The surface this binder covers is mostly helical, edged by loops and a little strand, with methionine, leucine and alanine set among polar and charged side chains. It belongs to a nucleoside triphosphate pyrophosphatase from Alphaproteobacteria.

Here is the target: MNPARGVVLASASKIRSQILENAGVSHSCDPAEIDERELKDRMAKQGAGVETVAASLAMAKADEVRKRHAQALVIGADQILECQGRWFDKPQGRDGAAETLRTLRGRTHRLISAVAVHQGEECVWRHLETASLTMREFSDTFLERYIDDASPGVLESVGAYRLEQVGVQLFTRIEGDYFTVLGLPLLPLLGFLRHAGALGE

And here is the starting design, an 82-residue minibinder: MNKKELIEKIRSKFPKGSKIIEILEFEDKEGDEYVVFFNITYRNPKTGKIEKEVAMFRLPEEDYSEEEVKELIEEVVKELLK

The predicted pose of the binder on its target:
Amino acid sequence: MNPARGVVLASASKIRSQILENAGVSHSCDPAEIDERELKDRMAKQGAGVETVAASLAMAKADEVRKRHAQALVIGADQILECQGRWFDKPQGRDGAAETLRTLRGRTHRLISAVAVHQGEECVWRHLETASLTMREFSDTFLERYIDDASPGVLESVGAYRLEQVGVQLFTRIEGDYFTVLGLPLLPLLGFLRHAGALGE
Amino acid sequence: MNKKELIEKIRSKFPKGSKIIEILEFEDKEGDEYVVFFNITYRNPKTGKIEKEVAMFRLPEEDYSEEEVKELIEEVVKELLK
Repeated sequence: MNPARGVVLASASKIRSQILENAGVSHSCDPAEIDERELKDRMAKQGAGVETVAASLAMAKADEVRKRHAQALVIGADQILECQGRWFDKPQGRDGAAETLRTLRGRTHRLISAVAVHQGEECVWRHLETASLTMREFSDTFLERYIDDASPGVLESVGAYRLEQVGVQLFTRIEGDYFTVLGLPLLPLLGFLRHAGALGE
Repeated sequence: MNKKELIEKIRSKFPKGSKIIEILEFEDKEGDEYVVFFNITYRNPKTGKIEKEVAMFRLPEEDYSEEEVKELIEEVVKELLK
């Protein structure tokens, strides 16, 4: 028989997995097979706020994956970038990254990071955190060089930046938890994992 | 799953005695399942604060028509807001 409860990350996000691994959380990855963009677009069109959409997507991912992992704690996560009412997805190629950065340049945006944990058919824990980030007025020359130097990895990140790398040079102010910016509200999640017996007290 | 069972599962998501203030529901179809979200704003009786909860359900297309899903959602919302 299998040992006590394992941890499954229902995400293809390398940074979320790396965050867990660096925190000493043993886990496997099994990305959710849902149409995230379609679900997000439909909810937004119906008037759902960004916090509701992020939470719903995190839950939907964990719920889809737990069907394959009845004995595990399944972690779903989602992150949405919002700036002045507009929501941003991962950029579409280099041109999309440049357009995203021009739009965010000189402005404050929010990152809304949601996490949900399923055990069997039940969502047994969930959490949502927000960070606020202010980009400086960088030049077009800097922008082009930044994208070239940080590609292709930067093209896979919402907002076209990775704070843990050279992307920090885009900002003058960051308000919120570092791990929340990276895409996972880690400290609350670790607290839950201790409560659930998946980590030592 | 019927209306009564759905309501019981939704109510289990927040403290006994919570006053539900608002429900936003969203339905979508993903493969051969209907995916339904109930986004609930409620007053927590222990803290007095306005809080939010999300309940999500998958309803198989083989068991439910689109019309039956819409009717179920409507009945659940009506009962929860009583």

All the structures and binding outcomes that follow come from computation, not measurement. Each trial mutates the binder and is judged against the parent sequence, the best design up to that point. Our first parent is the starting design, which has no reliable placement on the target.

## Trial 1: positions 26 and 28

Phe26Leu sits in the binder's first strand and Asp28Asn in the following loop, where the old contacts are unknown. Is the pair a predicted upgrade for binding?

No, it's a sideways move, and the parent stays. Leu26 rests on the target's Met43 and Gln46, while Asn28 meets its Leu39 and hydrogen-bonds to its Arg42. These plausible contacts bring no clear gain.

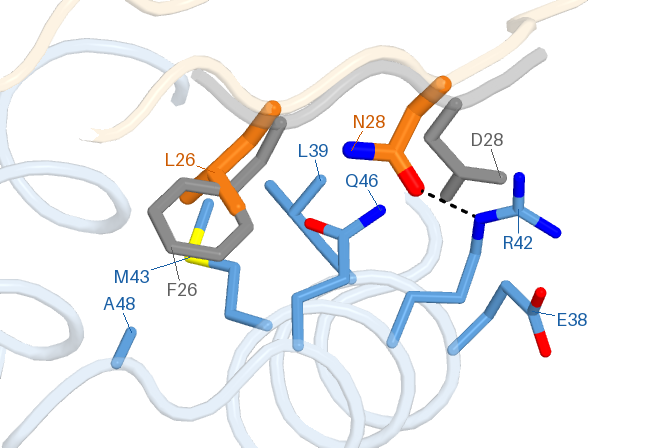
Phe26Leu and Asp28Asn by the target's Leu39, Arg42, Met43 and Gln46, with old side chains gray, new ones orange and target residues blue. In every panel, a dashed line is a polar contact in that particular model; a bond that most other predictions lack is treated as absent in the text.

## Trial 2: positions 39 and 56

Asn39His is in the second strand and Met56Trp in the third, again without known partners. Do they compromise predicted binding?

Yes, they do, and we drop them. Both side chains grow and might crowd the interface, but the variant has no dependable pose to show it.

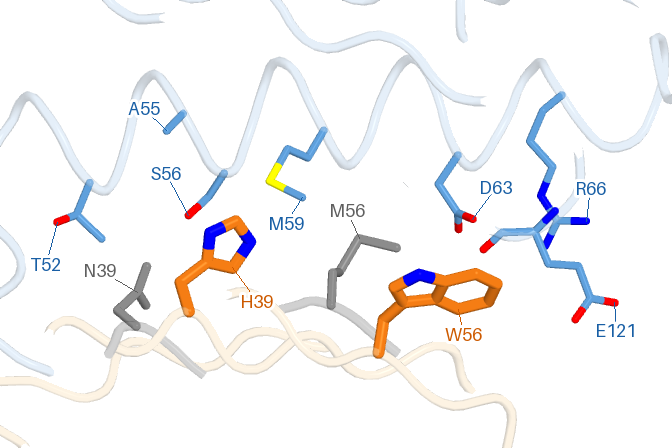
Met56Trp and Asn39His with the target's Thr52, Ser56, Met59 and Asp63.

## Trial 3: positions 54 and 66

Val54Ala trims a third-strand side chain, and Glu66Lys reverses a charge in the second helix. Neither old residue has an established contact. Is predicted binding increased, decreased or unchanged?

Decreased, so the parent stands. The placement remains uncertain. Alanine offers less greasy surface than valine and suits strands less, though the charge reversal could equally be responsible.

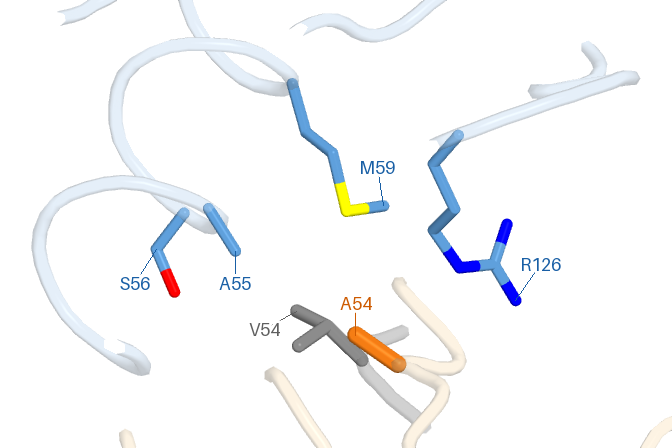
Val54Ala with the target's Ala55, Ser56, Met59 and Arg126.

## Trial 4: positions 9 and 54

Now Val54Tyr enlarges that side chain, alongside Lys9Asn in the first helix, with the old contacts still unknown. Should the association weaken or strengthen?

It is predicted to weaken, and both are discarded. No trustworthy pose emerges. Perhaps valine's size suits position 54, but each replacement has come with a second mutation.

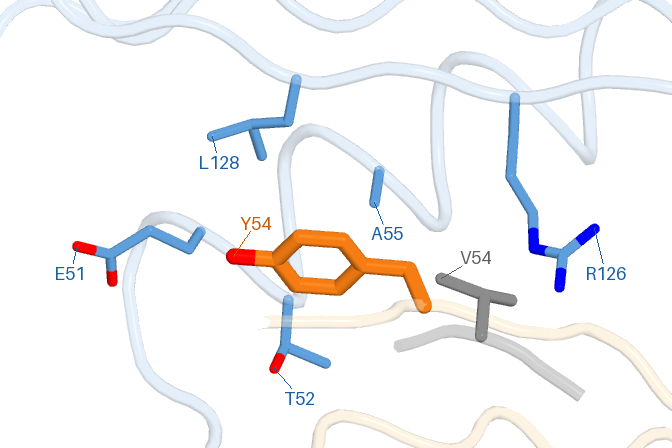
Val54Tyr with the target's Glu51, Thr52, Ala55 and Arg126, the old binder overlaid on the new pose.

## Trial 5: positions 28 and 30

Asp28Glu lengthens one loop acid and Glu30Val removes another, neither with a known partner. What's the verdict?

Unfavourable, with weaker predicted binding, so we keep the parent. This variant cannot be placed reliably either, leaving no contacts to explain the result.

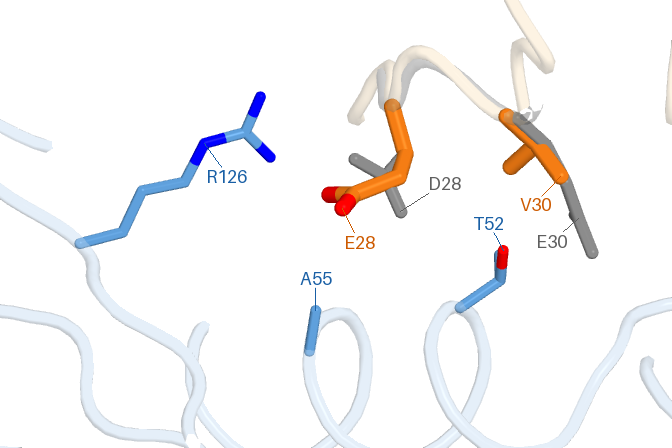
Asp28Glu and Glu30Val with the target's Thr52, Ala55 and Arg126, the old binder overlaid on the new pose.

## Trial 6: positions 35 and 55

Val35Leu and Ala55Arg enlarge residues in the second and third strands, whose old contacts we cannot assign. If this variant were built, would it beat the parent at binding?

Most likely yes, the prediction says, and it becomes the parent. Yet Leu35 makes no consistent contact, and Arg55 only grazes the target's Met59. So little contact does not explain the gain.

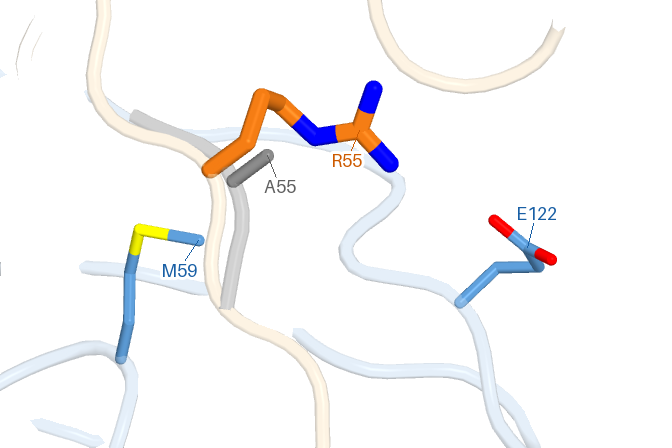
Ala55Arg with the target's Met59 and Glu122.

## Trial 7: position 25

Glu25Phe replaces a first-strand acid that just brushes the target's Gln46. Is it a predicted upgrade?

Yes, and it is carried forward. The backbone of Phe25 hydrogen-bonds to Gln46. The binder's Leu24 now lies against the target's Met43 and Ala48, and its Glu27 gains a backbone hydrogen bond with Arg42. Salt bridges from the binder's Lys9 to Glu122 and Asp28 to Arg42 disappear, as does a close approach of Asp28 to the target's like-charged Glu38.

This mutation stands alone, so it earns the credit. Phenylalanine favors strands and may help seat this whole edge against the target.

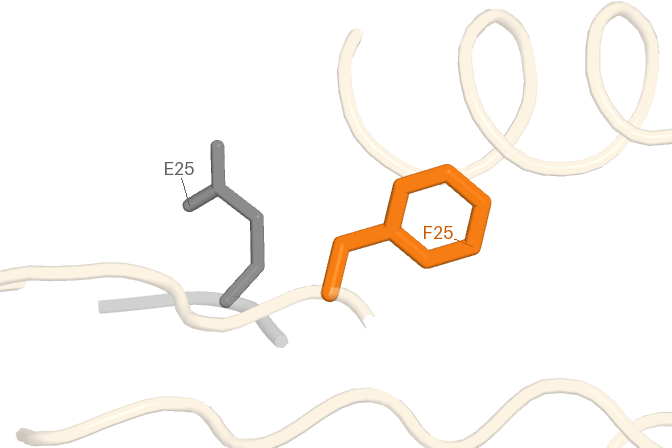
Glu25Phe, with the old binder overlaid on the new pose and no target residue near enough to draw.

## Trial 8: positions 26 and 80

Phe26Gln replaces a ring lying against the target's Leu39, Arg42, Met43 and Gln46. Leu80Tyr changes a second-helix residue with no lasting target contact. Do they compromise predicted binding?

No, they improve it, and we keep both. Gln26 still leans on Leu39 and Met43 and hydrogen-bonds to Gln46, while the binder's Arg58 reaches the target's Glu64. Tyr80 has no regular partner. Glutamine may suit this partly polar patch, though we cannot separate the two mutations.

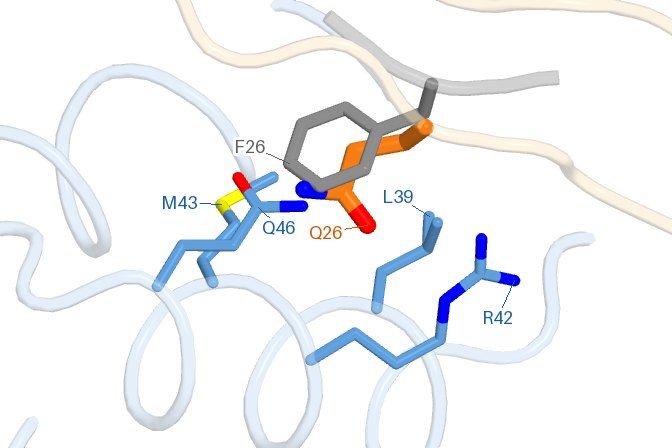
Phe26Gln with the target's Leu39, Arg42, Met43 and Gln46.

## Trial 9: positions 13, 24, 26 and 28

Lys13Leu removes a first-helix salt bridge to the target's Glu122. Leu24Gly strips a side chain from its Met43, Gln46 and Ala48. Gln26Leu replaces the glutamine we just met, and Asp28Val alters a residue skimming the target's Ile34 and Asp35. Does predicted binding rise, fall or hold?

It falls sharply, and all four are rejected. The binder loses its defined placement. Gly24 is a reasonable suspect, since glycine removes packing and loosens a strand, but the other mutations may contribute.

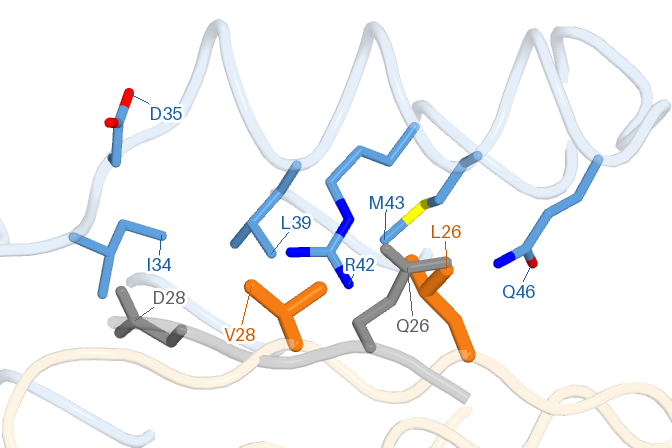
Gln26Leu and Asp28Val with the target's Ile34, Asp35, Leu39, Met43 and Gln46, the variant overlaid on the earlier pose.

## Trial 10: positions 23 and 26

Gln26Leu returns, now with Ile23Ala in the same strand. Ile23 has no stable target contact, while Gln26 touches Leu39 and Met43 and hydrogen-bonds to Gln46. Should the association weaken or strengthen?

The model has it strengthening, giving us a new parent. Leu26 keeps the contact with Leu39 and Met43, natural partners for a greasy side chain, and Ala23 has no steady partner. The binder's Glu22 gains hydrogen bonds to Thr52 and the Gly49 backbone, and its Phe25 settles against Gln46. The binder also loses Lys9's salt bridge to Glu121, Leu24's contact with Ala48 and Leu35's with Leu39.

The strand may be reseating, through either mutation. Leu26 by itself is thus an unlikely explanation for trial 9.

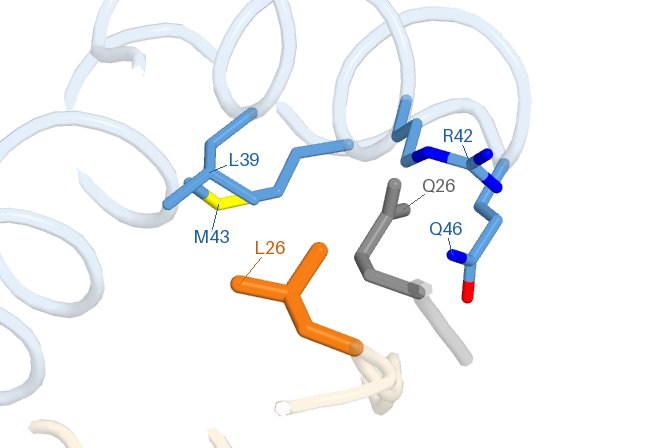
Gln26Leu with the target's Leu39, Arg42, Met43 and Gln46.

## Trial 11: positions 25 and 53

Phe25Met changes the residue that lies against the target's Gln46 and bonds to it through the backbone. Glu53Asp shortens a third-strand acid that rests on and salt-bridges the target's Arg126. What's the verdict?

Strongly unfavourable, with much weaker predicted binding, so neither is kept. Met25 merely brushes Arg42 and Gln46, and Asp53 retains the salt bridge without the packing. The binder's Glu22 loses its hydrogen bond to Thr52, and its Val54 loses both the Ala55 contact and a backbone hydrogen bond with Arg126. New contacts from Leu24 to the target's Ala48 and Asn39 to its Thr52 do not compensate. Both strands seem to slip, and preserving a charge pair is not enough.

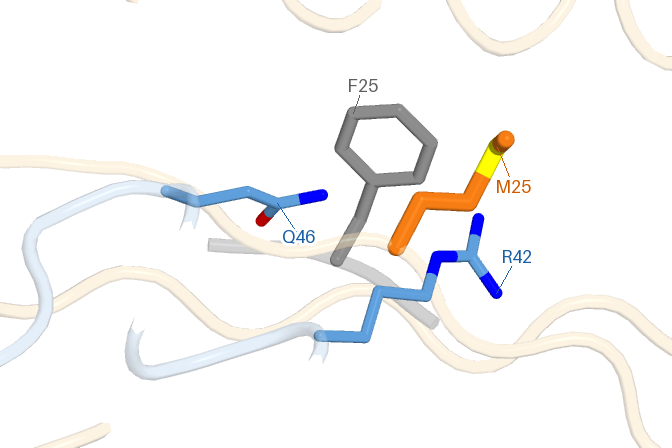
Phe25Met with the target's Arg42 and Gln46.

## Trial 12: positions 37 and 58

Phe37Glu replaces a second-strand ring resting on the target's Ser56. Arg58Met replaces a third-strand arginine that salt-bridges the target's Asp63, sits near its Arg66, and lies against its Glu121 while hydrogen-bonding to that residue's backbone. Would this variant outdo the parent?

Probably not; it is predicted to fall far short and is set aside. No convincing pose remains. Methionine cannot supply arginine's charge or donate its hydrogen bonds, and glutamate may be costly to bury where a ring sat. Either could account for the loss.

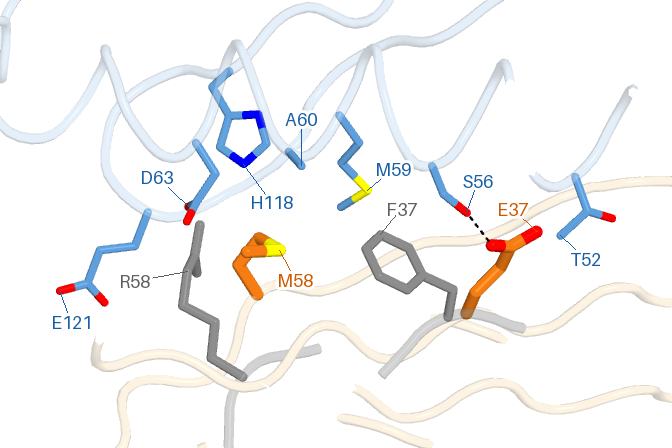
Arg58Met and Phe37Glu with the target's Ser56, Met59, Asp63 and Glu121.

## Trial 13: positions 14 and 24

Phe14Tyr alters a loop residue without consistent target contact, and Leu24Val shortens a side chain touching the target's Met43 and Gln46. Is this a predicted upgrade?

Yes, and both go forward. Val24 keeps those partners and adds Ala48, while Tyr14 remains unpartnered. The binder's Glu22 now rests on Thr52 and its Lys29 salt-bridges the target's Glu33, although its Glu53 loses the salt bridge to Arg126. Compact, strand-favoring valine may fit more snugly, but Tyr14 could help indirectly.

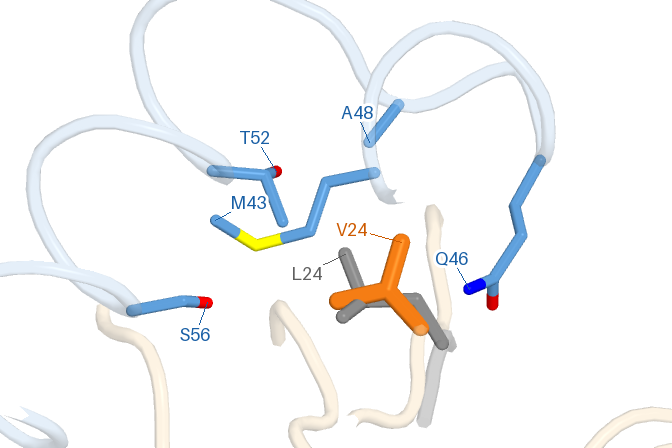
Leu24Val with the target's Met43, Gln46 and Ala48.

## Trial 14: positions 28, 60, 73 and 81

Asp28Asn neutralizes a loop residue that now salt-bridges the target's Lys67. With it come Pro60Lys in the third strand and Ile73Leu and Leu81Asn in the second helix, all at sites without regular target contact. Do they compromise predicted binding?

No, it improves, and all four are kept. Asn28 only grazes Lys67, and the other three still have no steady partners. The binder's Glu30 now lies against Lys67 and no longer sits close to the target's Glu64. Easing that repulsion may help, as may changes within the binder's fold.

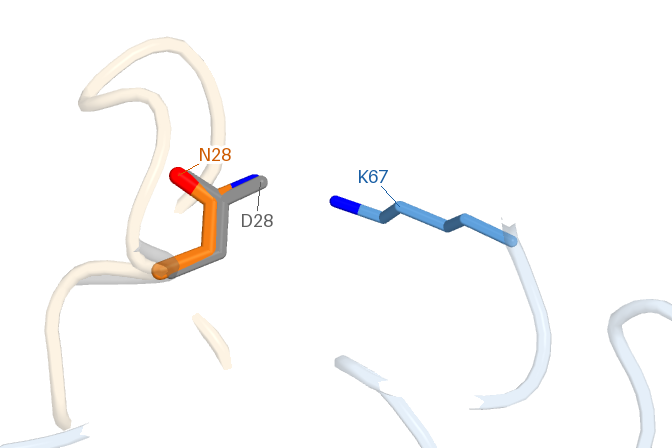
Asp28Asn with the target's Lys67.

## Trial 15: positions 26 and 37

Leu26His replaces the leucine on the target's Leu39 and Met43, and Phe37Gln the ring on its Ser56 and Met59. Is predicted binding increased, decreased or unchanged?

Greatly decreased, with no reliable pose, and the parent stays. Position 26 has accepted polar glutamine, whereas both polar replacements of Phe37 accompany large losses. That casts suspicion on Gln37 without clearing His26.

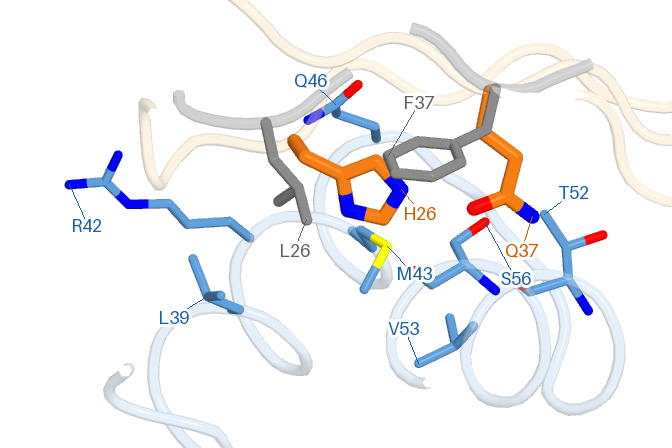
Leu26His and Phe37Gln with the target's Leu39, Met43 and Ser56, the variant overlaid on the earlier pose.

## What this target wants

The best design comes from trial 14 and has a confidently modelled interface, with predicted binding far better than at the start: MNKKELIEKIRSKYPKGSKIIEAVFLENKEGDEYLVFFNITYRNPKTGKIEKEVRMFRLKEEDYSEEEVKELLEEVVKEYNK

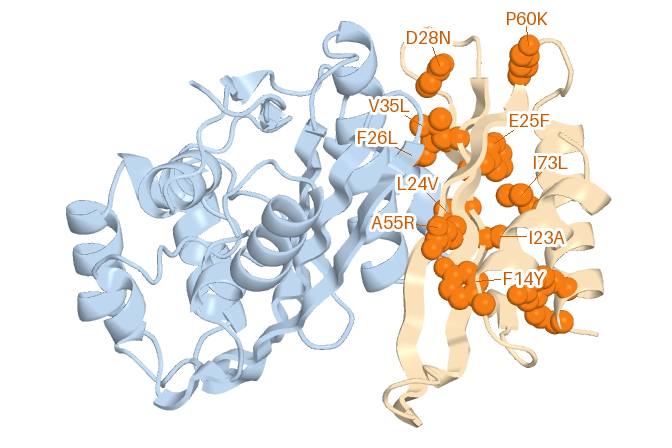
The whole final complex, with the target pale blue, the binder pale orange and side chains that differ from the start as orange spheres.

On the binder's first strand, the predictions favor compact, greasy side chains at 24 and 26, against the target's Leu39, Met43 and Ala48, though glutamine also serves at 26. They favor phenylalanine at 25, beside Gln46, the only gain traced to a single mutation.

In the middle, they favor keeping the binder's hydrophobic Leu35, Phe37, Val54 and Met56 over the target's Ala55, Ser56, Met59 and Ala60. The binder's Glu53 lies along the target's Arg126, which also hydrogen-bonds with the binder's backbone at Val54.

Around the rim, the model pairs polar groups. The binder's Glu22 and Asn39 hydrogen-bond to Thr52, and salt bridges join its Lys29 to Glu33 and Glu64, its Glu30 to Lys67, its Lys52 to Glu51 and its Arg58 to Asp63.

What should we avoid? The largest predicted losses involve glycine at 24, methionine at 25 with aspartate at 53, polar residues at 37, histidine at 26 and removal of Arg58. Shrinking or enlarging Val54 also accompanies weaker predicted binding. Each of these came with other mutations, so they are cautions about a position and do not establish a cause.